Changes to a minibinder against a RelE/ParE family toxin

The target is a type II toxin-antitoxin system RelE/ParE family toxin from Pseudomonadota, or possibly one domain of it.

Target sequence: MRIEWSDEAQLDLVDIQSWIEQSNPRAAETLRAAIASGVGRLSQAPHAFPQGRVVGTREYVVHPNYILIYSIDATVVTVLRLLHARRQYP

Starting binder: QRELEKVSDSEARSDMIFFWLLFGSRAAKEAGKRALREYRRRGGNMTVEEFAETFVKFFPSPEVEEFARSIAQ

In silico complex, binder last:
């Protein structure tokens, strides 16, 4: 299935990556690779992960400290948020 | 046909992000930015197929060709 990123999720990714890259470029690359791998799994098996705290969403722990929040619609998976696991959500 | 539909600005940004995530290098990041700049230079007047091909143009490889096919479907 095709993957799209909401505007908010795009900002989440840029903010997280930029913040980590400043102090720890290796950790930033590790996170990028984990997200890329996770999005690949999401494209192949979008229903494999649990329903989320918000109705109509699912949650995928893509890295021990980071969760993708996403939704599925017909032929498109939309990444809605990328959040640190300890962040209060919603 | 989907491949002849116009790509939206939101879709173009998503494709650039996904491209960067998959290929990871500074060169890939810059190529994705070039693809988005080309899209915007044309006033967003690109089909899905045309936009997908800009990634191949700016970062040619078999893997990028496969990426371009996947986003055009």
């Amino acid at each position: 299935m095709r993957i799209e990123w909401s505007d908010e999720a795009q900002l989440d990714l840029v903010d997280i990556q930029s913040w980590i890259e400043q102090s720890n470029p290796r950790a930033a690359e590790t996170l990028r690779a984990a997200i890329a791998s996770g999005v690949g799994r999401l494209s192949q098996a979008p229903h494999a992960f649990p329903q989320g705290r918000v109705v109509g969403t699912r949650e995928y722990v893509v890295h021990p400290n980071y969760i993708l929040i996403y939704s599925i619609d017909a032929t498109v998976v939309t990444v809605l948020r990328l959040l640190h696991a300890r962040r209060q959500y919603p | 046909q989907r491949e002849l539909e116009k790509v939206s600005d939101s879709e173009a940004r998503s494709d650039m992000i996904f491209f960067w995530l998959l290929f990871g290098s500074r060169a890939a990041k810059e190529a994705g930015k070039r693809a988005l700049r080309e899209y915007r230079r044309r006033g967003g007047n690109m089909t899905v197929e045309e936009f997908a091909e800009t990634f191949v143009k700016f970062f040619p490889s078999p893997e990028v060709e496969e990426f371009a096919r996947s986003i055009a479907q």

All structures and outcomes here are computed predictions, with no laboratory measurement behind them.

Step 1. R13Q is expected to hurt. In the parent, the best design so far, binder Arg13 in helix 1 forms a salt bridge with target Asp7 and a hydrogen bond to target Gln10. Glutamine lacks the charge for that bridge, which may explain the loss, though the variant has no reliable pose.

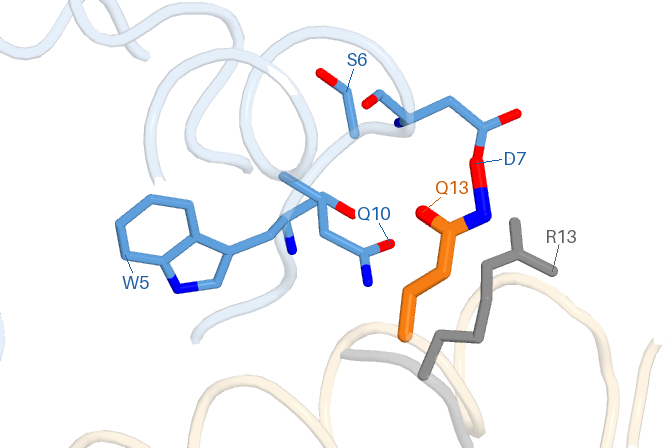
R13Q near target Asp7 and Gln10, with the old side chain gray, the new one orange and target residues blue. Dashes in these pictures mark polar contacts in a single prediction; the description keeps to bonds found in a majority of the models.

Step 2. W20F is disfavored by the calculation. Binder Trp20, in helix 1, rests against target Leu13, Gln17 and Arg32. The variant cannot be placed with confidence, but its smaller ring probably covers less of this helical surface.

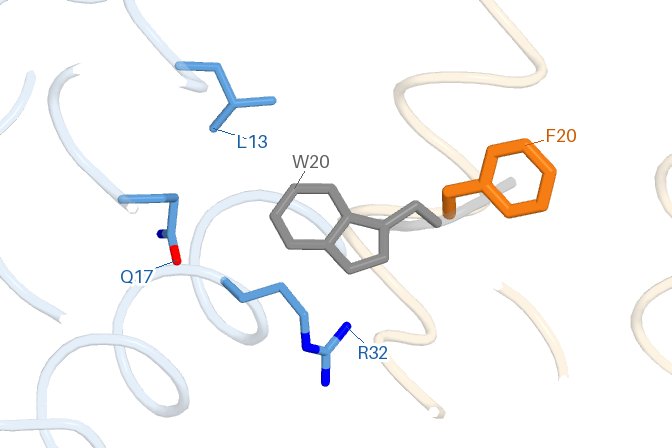
W20F overlaid on the parent's pose, beside target Leu13, Gln17 and Arg32.

Step 3. With E49R, computed binding goes down and the pose becomes uncertain. Binder Glu49 lies in helix 3 and has no stable contact with the target, so the contacts do not explain the effect of reversing its charge.

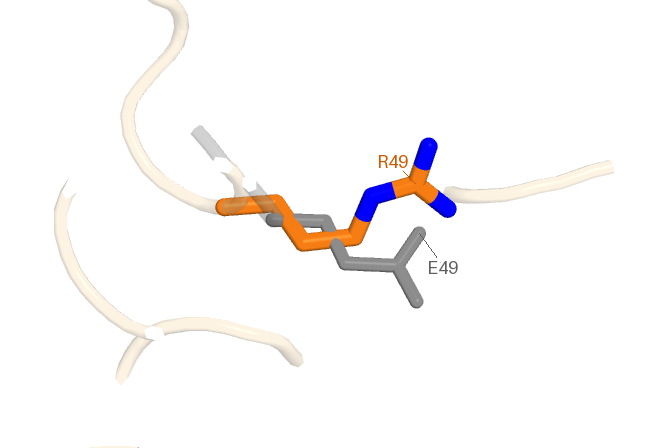
E49R overlaid on the parent's pose, with no target residue close enough to draw.

Step 4. W20L gives a predicted loss, with no dependable pose. Leucine keeps binder position 20 hydrophobic but gives up the broad indole ring. Together with step 2, this suggests that target Leu13, Gln17 and Arg32 suit a surface as large as tryptophan's.

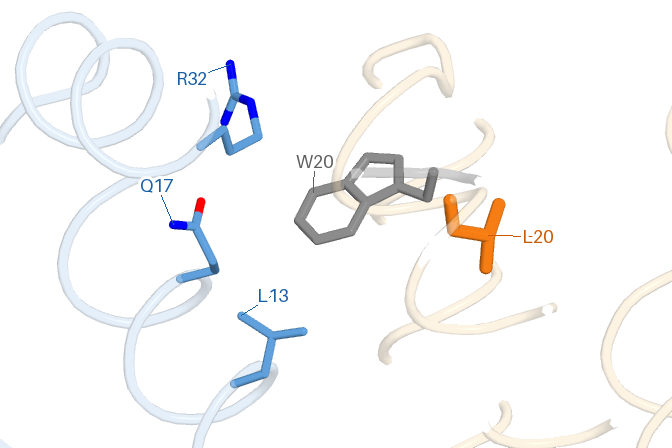
W20L beside target Leu13, Gln17 and Arg32.

Step 5. E11D+R13Y+I17A is expected to be a weaker binder. The changes shorten binder Glu11, which pairs with target Arg2, remove the charge facing target Asp7, and trim binder Ile17, which packs against target Trp5 and Gln10. The new arrangement is unresolved, and any of the three could be responsible.

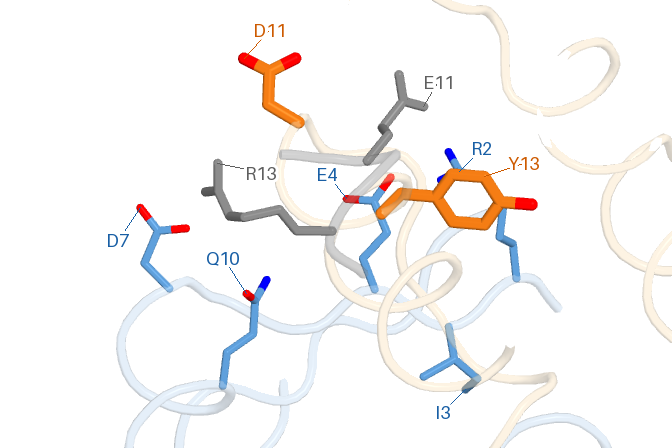
E11D and R13Y overlaid on the parent's pose, near target Arg2, Glu4, Asp7 and Gln10.

Step 6. R13K lowers computed binding and leaves the pose in doubt. Lysine retains the positive charge, so charge alone appears insufficient in this parent. Arginine's longer reach and branched tip may let it engage target Asp7 and Gln10 together.

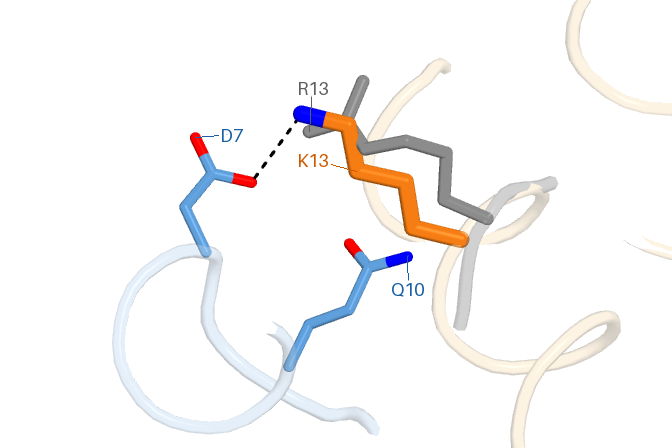
R13K near target Asp7 and Gln10.

Step 7. K6L+R13Q+F18N brings a large predicted gain and becomes the parent. Binder Phe18 only grazes target Val39, whereas Asn18 hydrogen bonds to target Trp5 and the backbone of target Ile3, both in a strand. Binder Leu21 also gains contact with target Ala36. Binder Gln13 gives up the salt bridge and just brushes target Gln10, while loop position 6 has no lasting contact before or after. Since R13Q alone is disfavored, Asn18 is a plausible source of the gain, but this step does not isolate it.

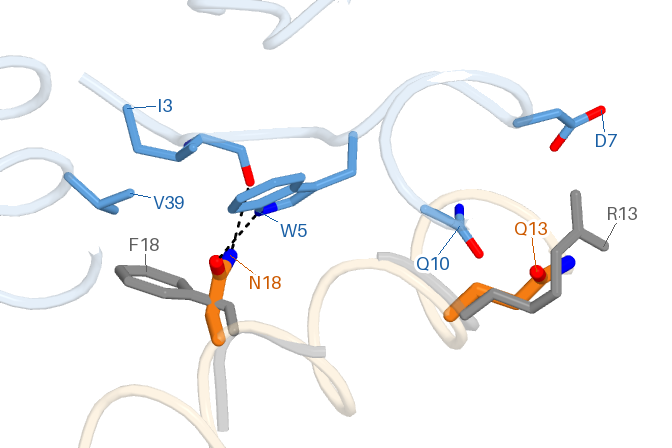
F18N and R13Q among target Ile3, Trp5, Asp7, Gln10 and Val39.

Step 8. L21K is expected to hurt badly. Binder Leu21, in helix 1, sits against target Trp5, Ile35 and Ala36, and its backbone hydrogen bonds to target Arg32. No trustworthy pose emerges for lysine, whose charge is probably costly to bury in this hydrophobic patch.

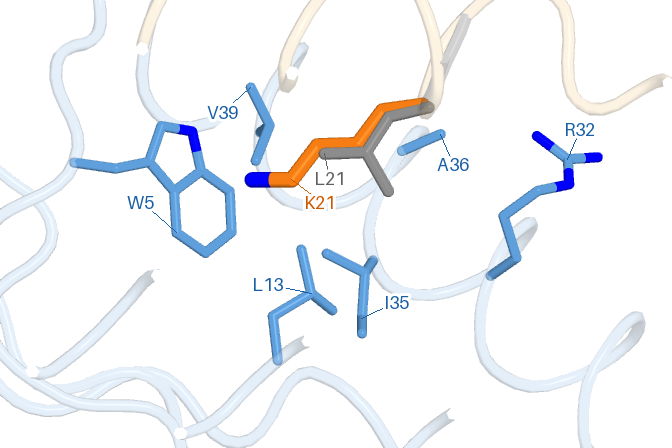
L21K overlaid on the parent's pose, near target Trp5, Arg32, Ile35 and Ala36.

Step 9. L21N is also strongly disfavored by the calculation, with an uncertain pose. Asparagine is neutral and close to leucine in size, so the problem at binder position 21 seems to be polarity in general. The patch around target Trp5 and Ile35 likely needs a nonpolar partner.

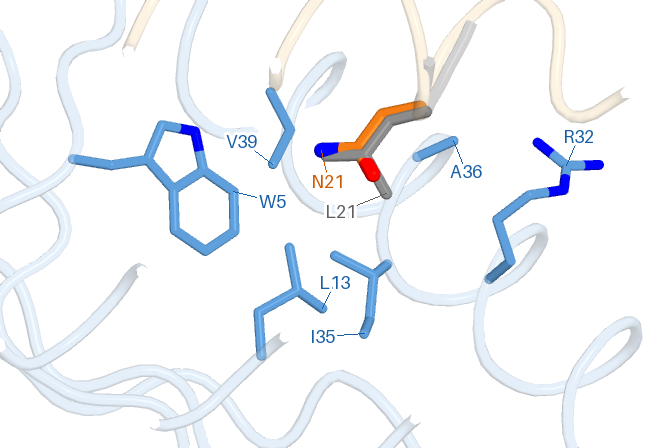
L21N overlaid on the parent's pose, near target Trp5, Arg32, Ile35 and Ala36.

Step 10. With M16R, computed binding falls sharply and the binder has no settled placement. Binder Met16 lies in helix 1 but makes no consistent target contact, so the contacts offer no explanation. An effect on the binder's own fold is possible.

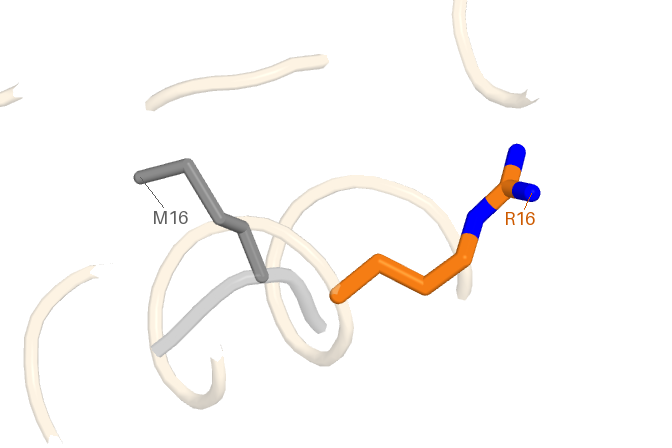
M16R, with no target residue close enough to draw.

Step 11. Q13R+N18L+L22P is expected to be a much weaker binder. Arginine returns to binder position 13, but leucine cannot make Asn18's hydrogen bonds to target Ile3 and Trp5. Proline replaces binder Leu22, which lightly touches target Arg32, and may distort helix 1. The pose is unreliable and the effects cannot be separated.

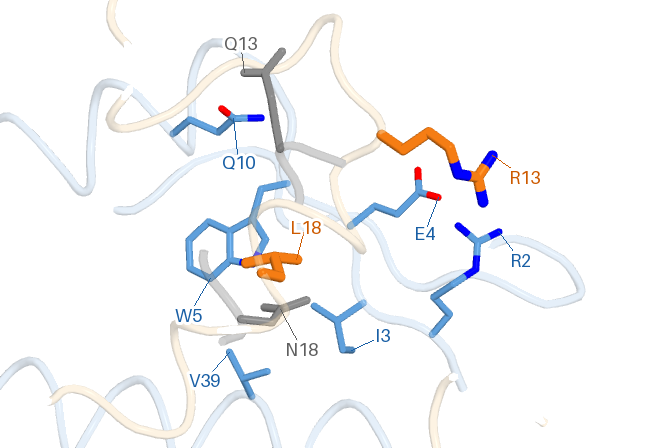
N18L and Q13R overlaid on the parent's pose, near target Ile3, Trp5 and Gln10.

Step 12. S10R is strongly favored by the calculation and is carried forward as the parent. Binder Ser10, in helix 1, has no persistent target contact. Arg10 reaches far enough to pack against target Glu4 and Ser6 and hydrogen bond to the backbone of target Trp5. Binder Gln13 now hydrogen bonds to target Gln10 as well. The long side chain appears to extend the hold on the strand, and its charge may suit this acidic neighborhood.

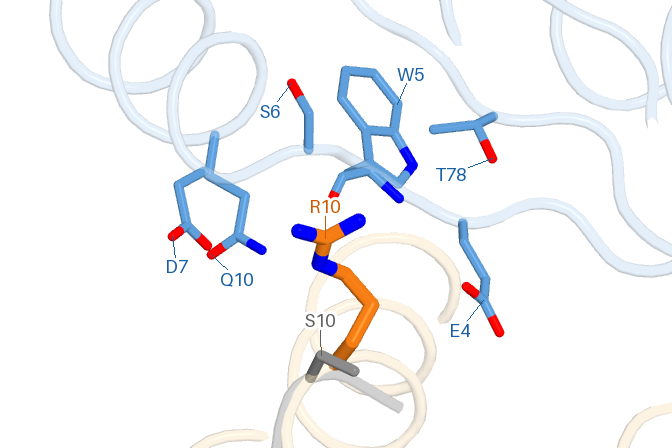
S10R near target Glu4, Trp5, Ser6 and Asp7.

Step 13. N18G produces a large predicted loss. Glycine gives up the hydrogen bonds to target Ile3 and Trp5. Elsewhere, binder Arg10 loses its contacts with target Glu4 and Trp5, and binder Arg2 no longer packs against target Arg2. This single change supports Asn18 as an anchor for the wider interface, although glycine may also loosen the helix.

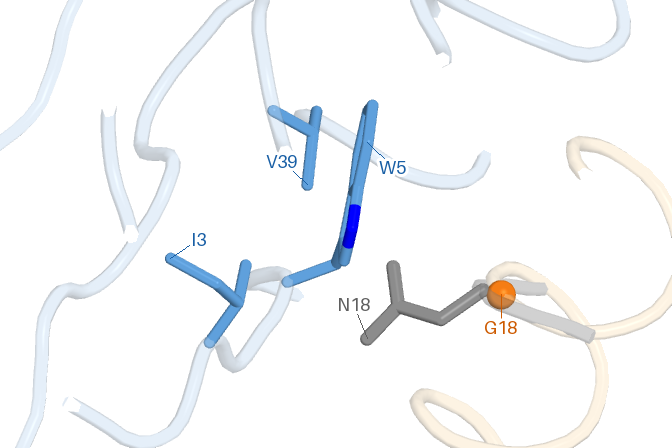
N18G near target Ile3, Trp5 and Val39.

Step 14. For R2I+I17A+N18A, computed binding drops steeply and no firm pose is found. Isoleucine replaces the binder loop residue lying against target Arg2. The alanines cut back binder Ile17's hydrophobic surface and remove Asn18's amide, both of which meet target Trp5. The loss is consistent with step 13 but cannot be assigned to one change.

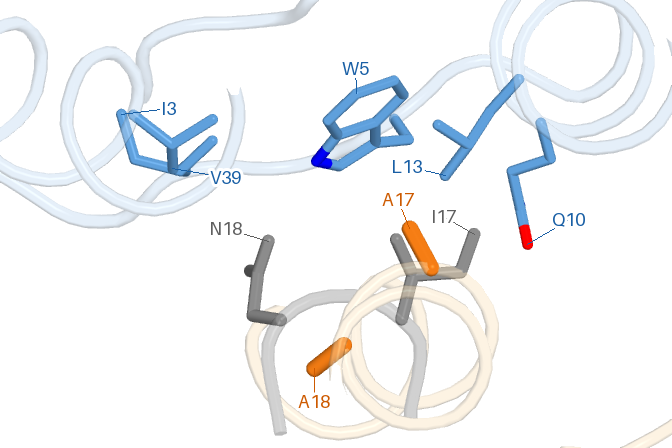
I17A and N18A near target Ile3, Trp5 and Gln10.

Step 15. Q13E+S14N+N18L is expected to hurt considerably, and its pose is undetermined. Binder Glu13 would put a negative charge near target Asp7. Asparagine may crowd the site where binder Ser14 packs against target Glu4 and hydrogen bonds to the Trp5 backbone. Leucine again removes the amide at binder position 18. Each is a possible cause.

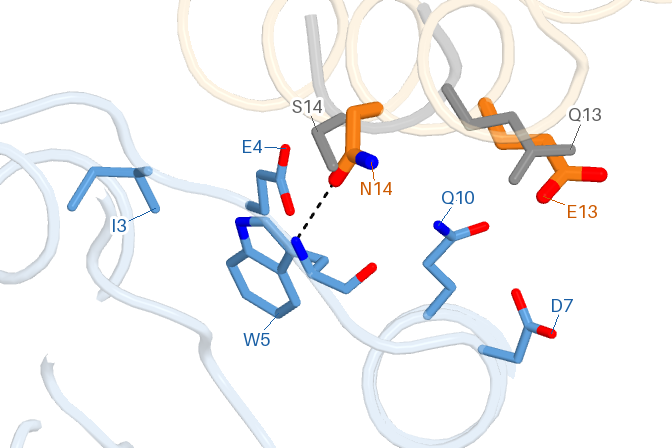
S14N and Q13E near target Glu4, Trp5, Asp7 and Gln10.

Step 16. R2L is disfavored by the calculation. Binder Arg2 packs against target Arg2 despite their like charges, while Leu2 makes no sustained contact. Target Arg2 instead gains packing with binder Glu11 and a salt bridge with binder Asp15. These seemingly helpful exchanges do not account for the predicted loss.

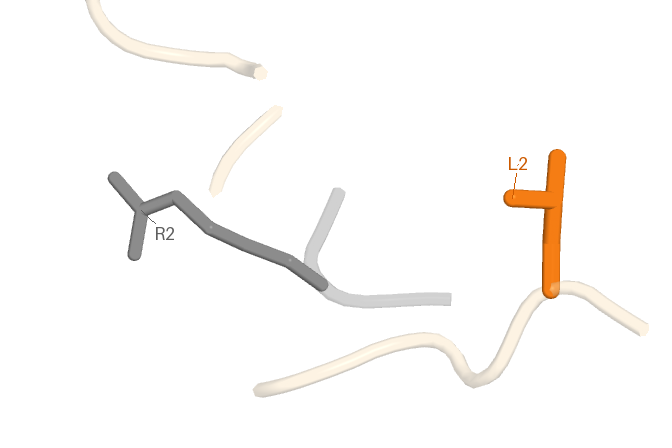
R2L, with the parent overlaid on the variant's pose and no target residue close enough to draw.

Step 17. R10K+E11Q+I17G leads to a large predicted loss, without a credible pose. Lysine may not reproduce binder Arg10's contacts with target Glu4, Trp5 and Ser6, and glycine removes binder Ile17's packing against target Trp5 and Gln10. Neutralizing binder Glu11 should ease repulsion from target Glu4, but any benefit is hidden in the combination.

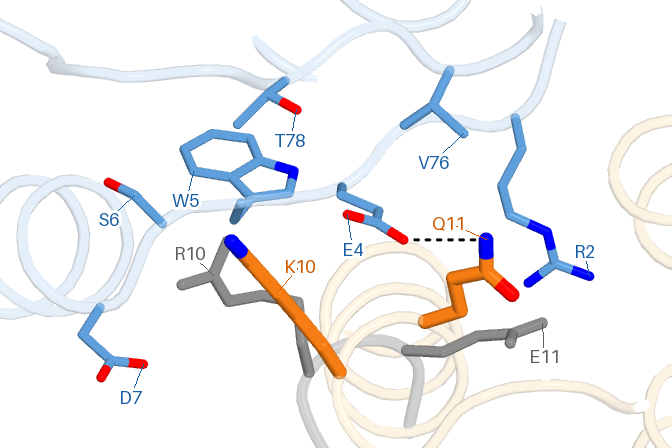
R10K and E11Q near target Arg2, Glu4, Trp5 and Ser6.

The best design comes from step 12 and carries K6L+S10R+R13Q+F18N. It has a confidently modelled interface and is expected to be a much stronger binder than the starting design.

Final binder: QRELELVSDREAQSDMINFWLLFGSRAAKEAGKRALREYRRRGGNMTVEEFAETFVKFFPSPEVEEFARSIAQ

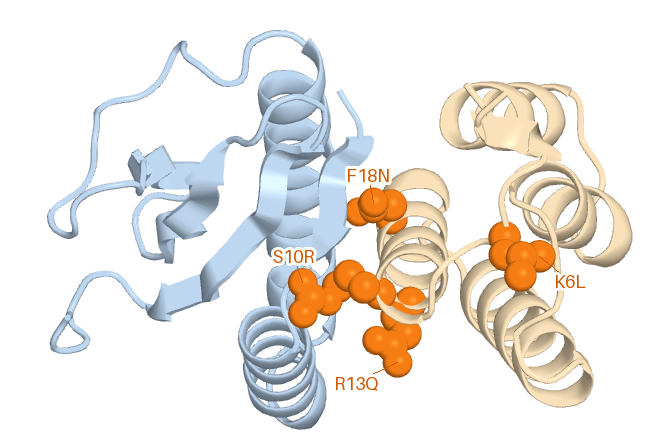
The final complex, with the target pale blue, the binder pale orange and side chains that differ from the start as orange spheres.

The predictions favor a binder helix that combines polar contacts to the target's Ile3 to Ser6 stretch with hydrophobic packing on the adjoining helices. On the polar side, they favor a long, positive arginine at binder position 10 and asparagine's amide at 18. Binder Ser14 and Ile17 also contact target Trp5, though neither is tested alone. On the hydrophobic side, they favor tryptophan at 20 against target Leu13, Gln17 and Arg32, and leucine at 21 against target Trp5, Ile35 and Ala36. Binder position 13 depends on context: arginine is preferred in the starting design, while glutamine bonds to target Gln10 in the final one.

The calculations argue against glycine at binder position 18, smaller side chains at 20 and polar ones at 21. They also disfavor leucine at 2 and arginine at 16 or 49, for reasons the contacts do not reveal.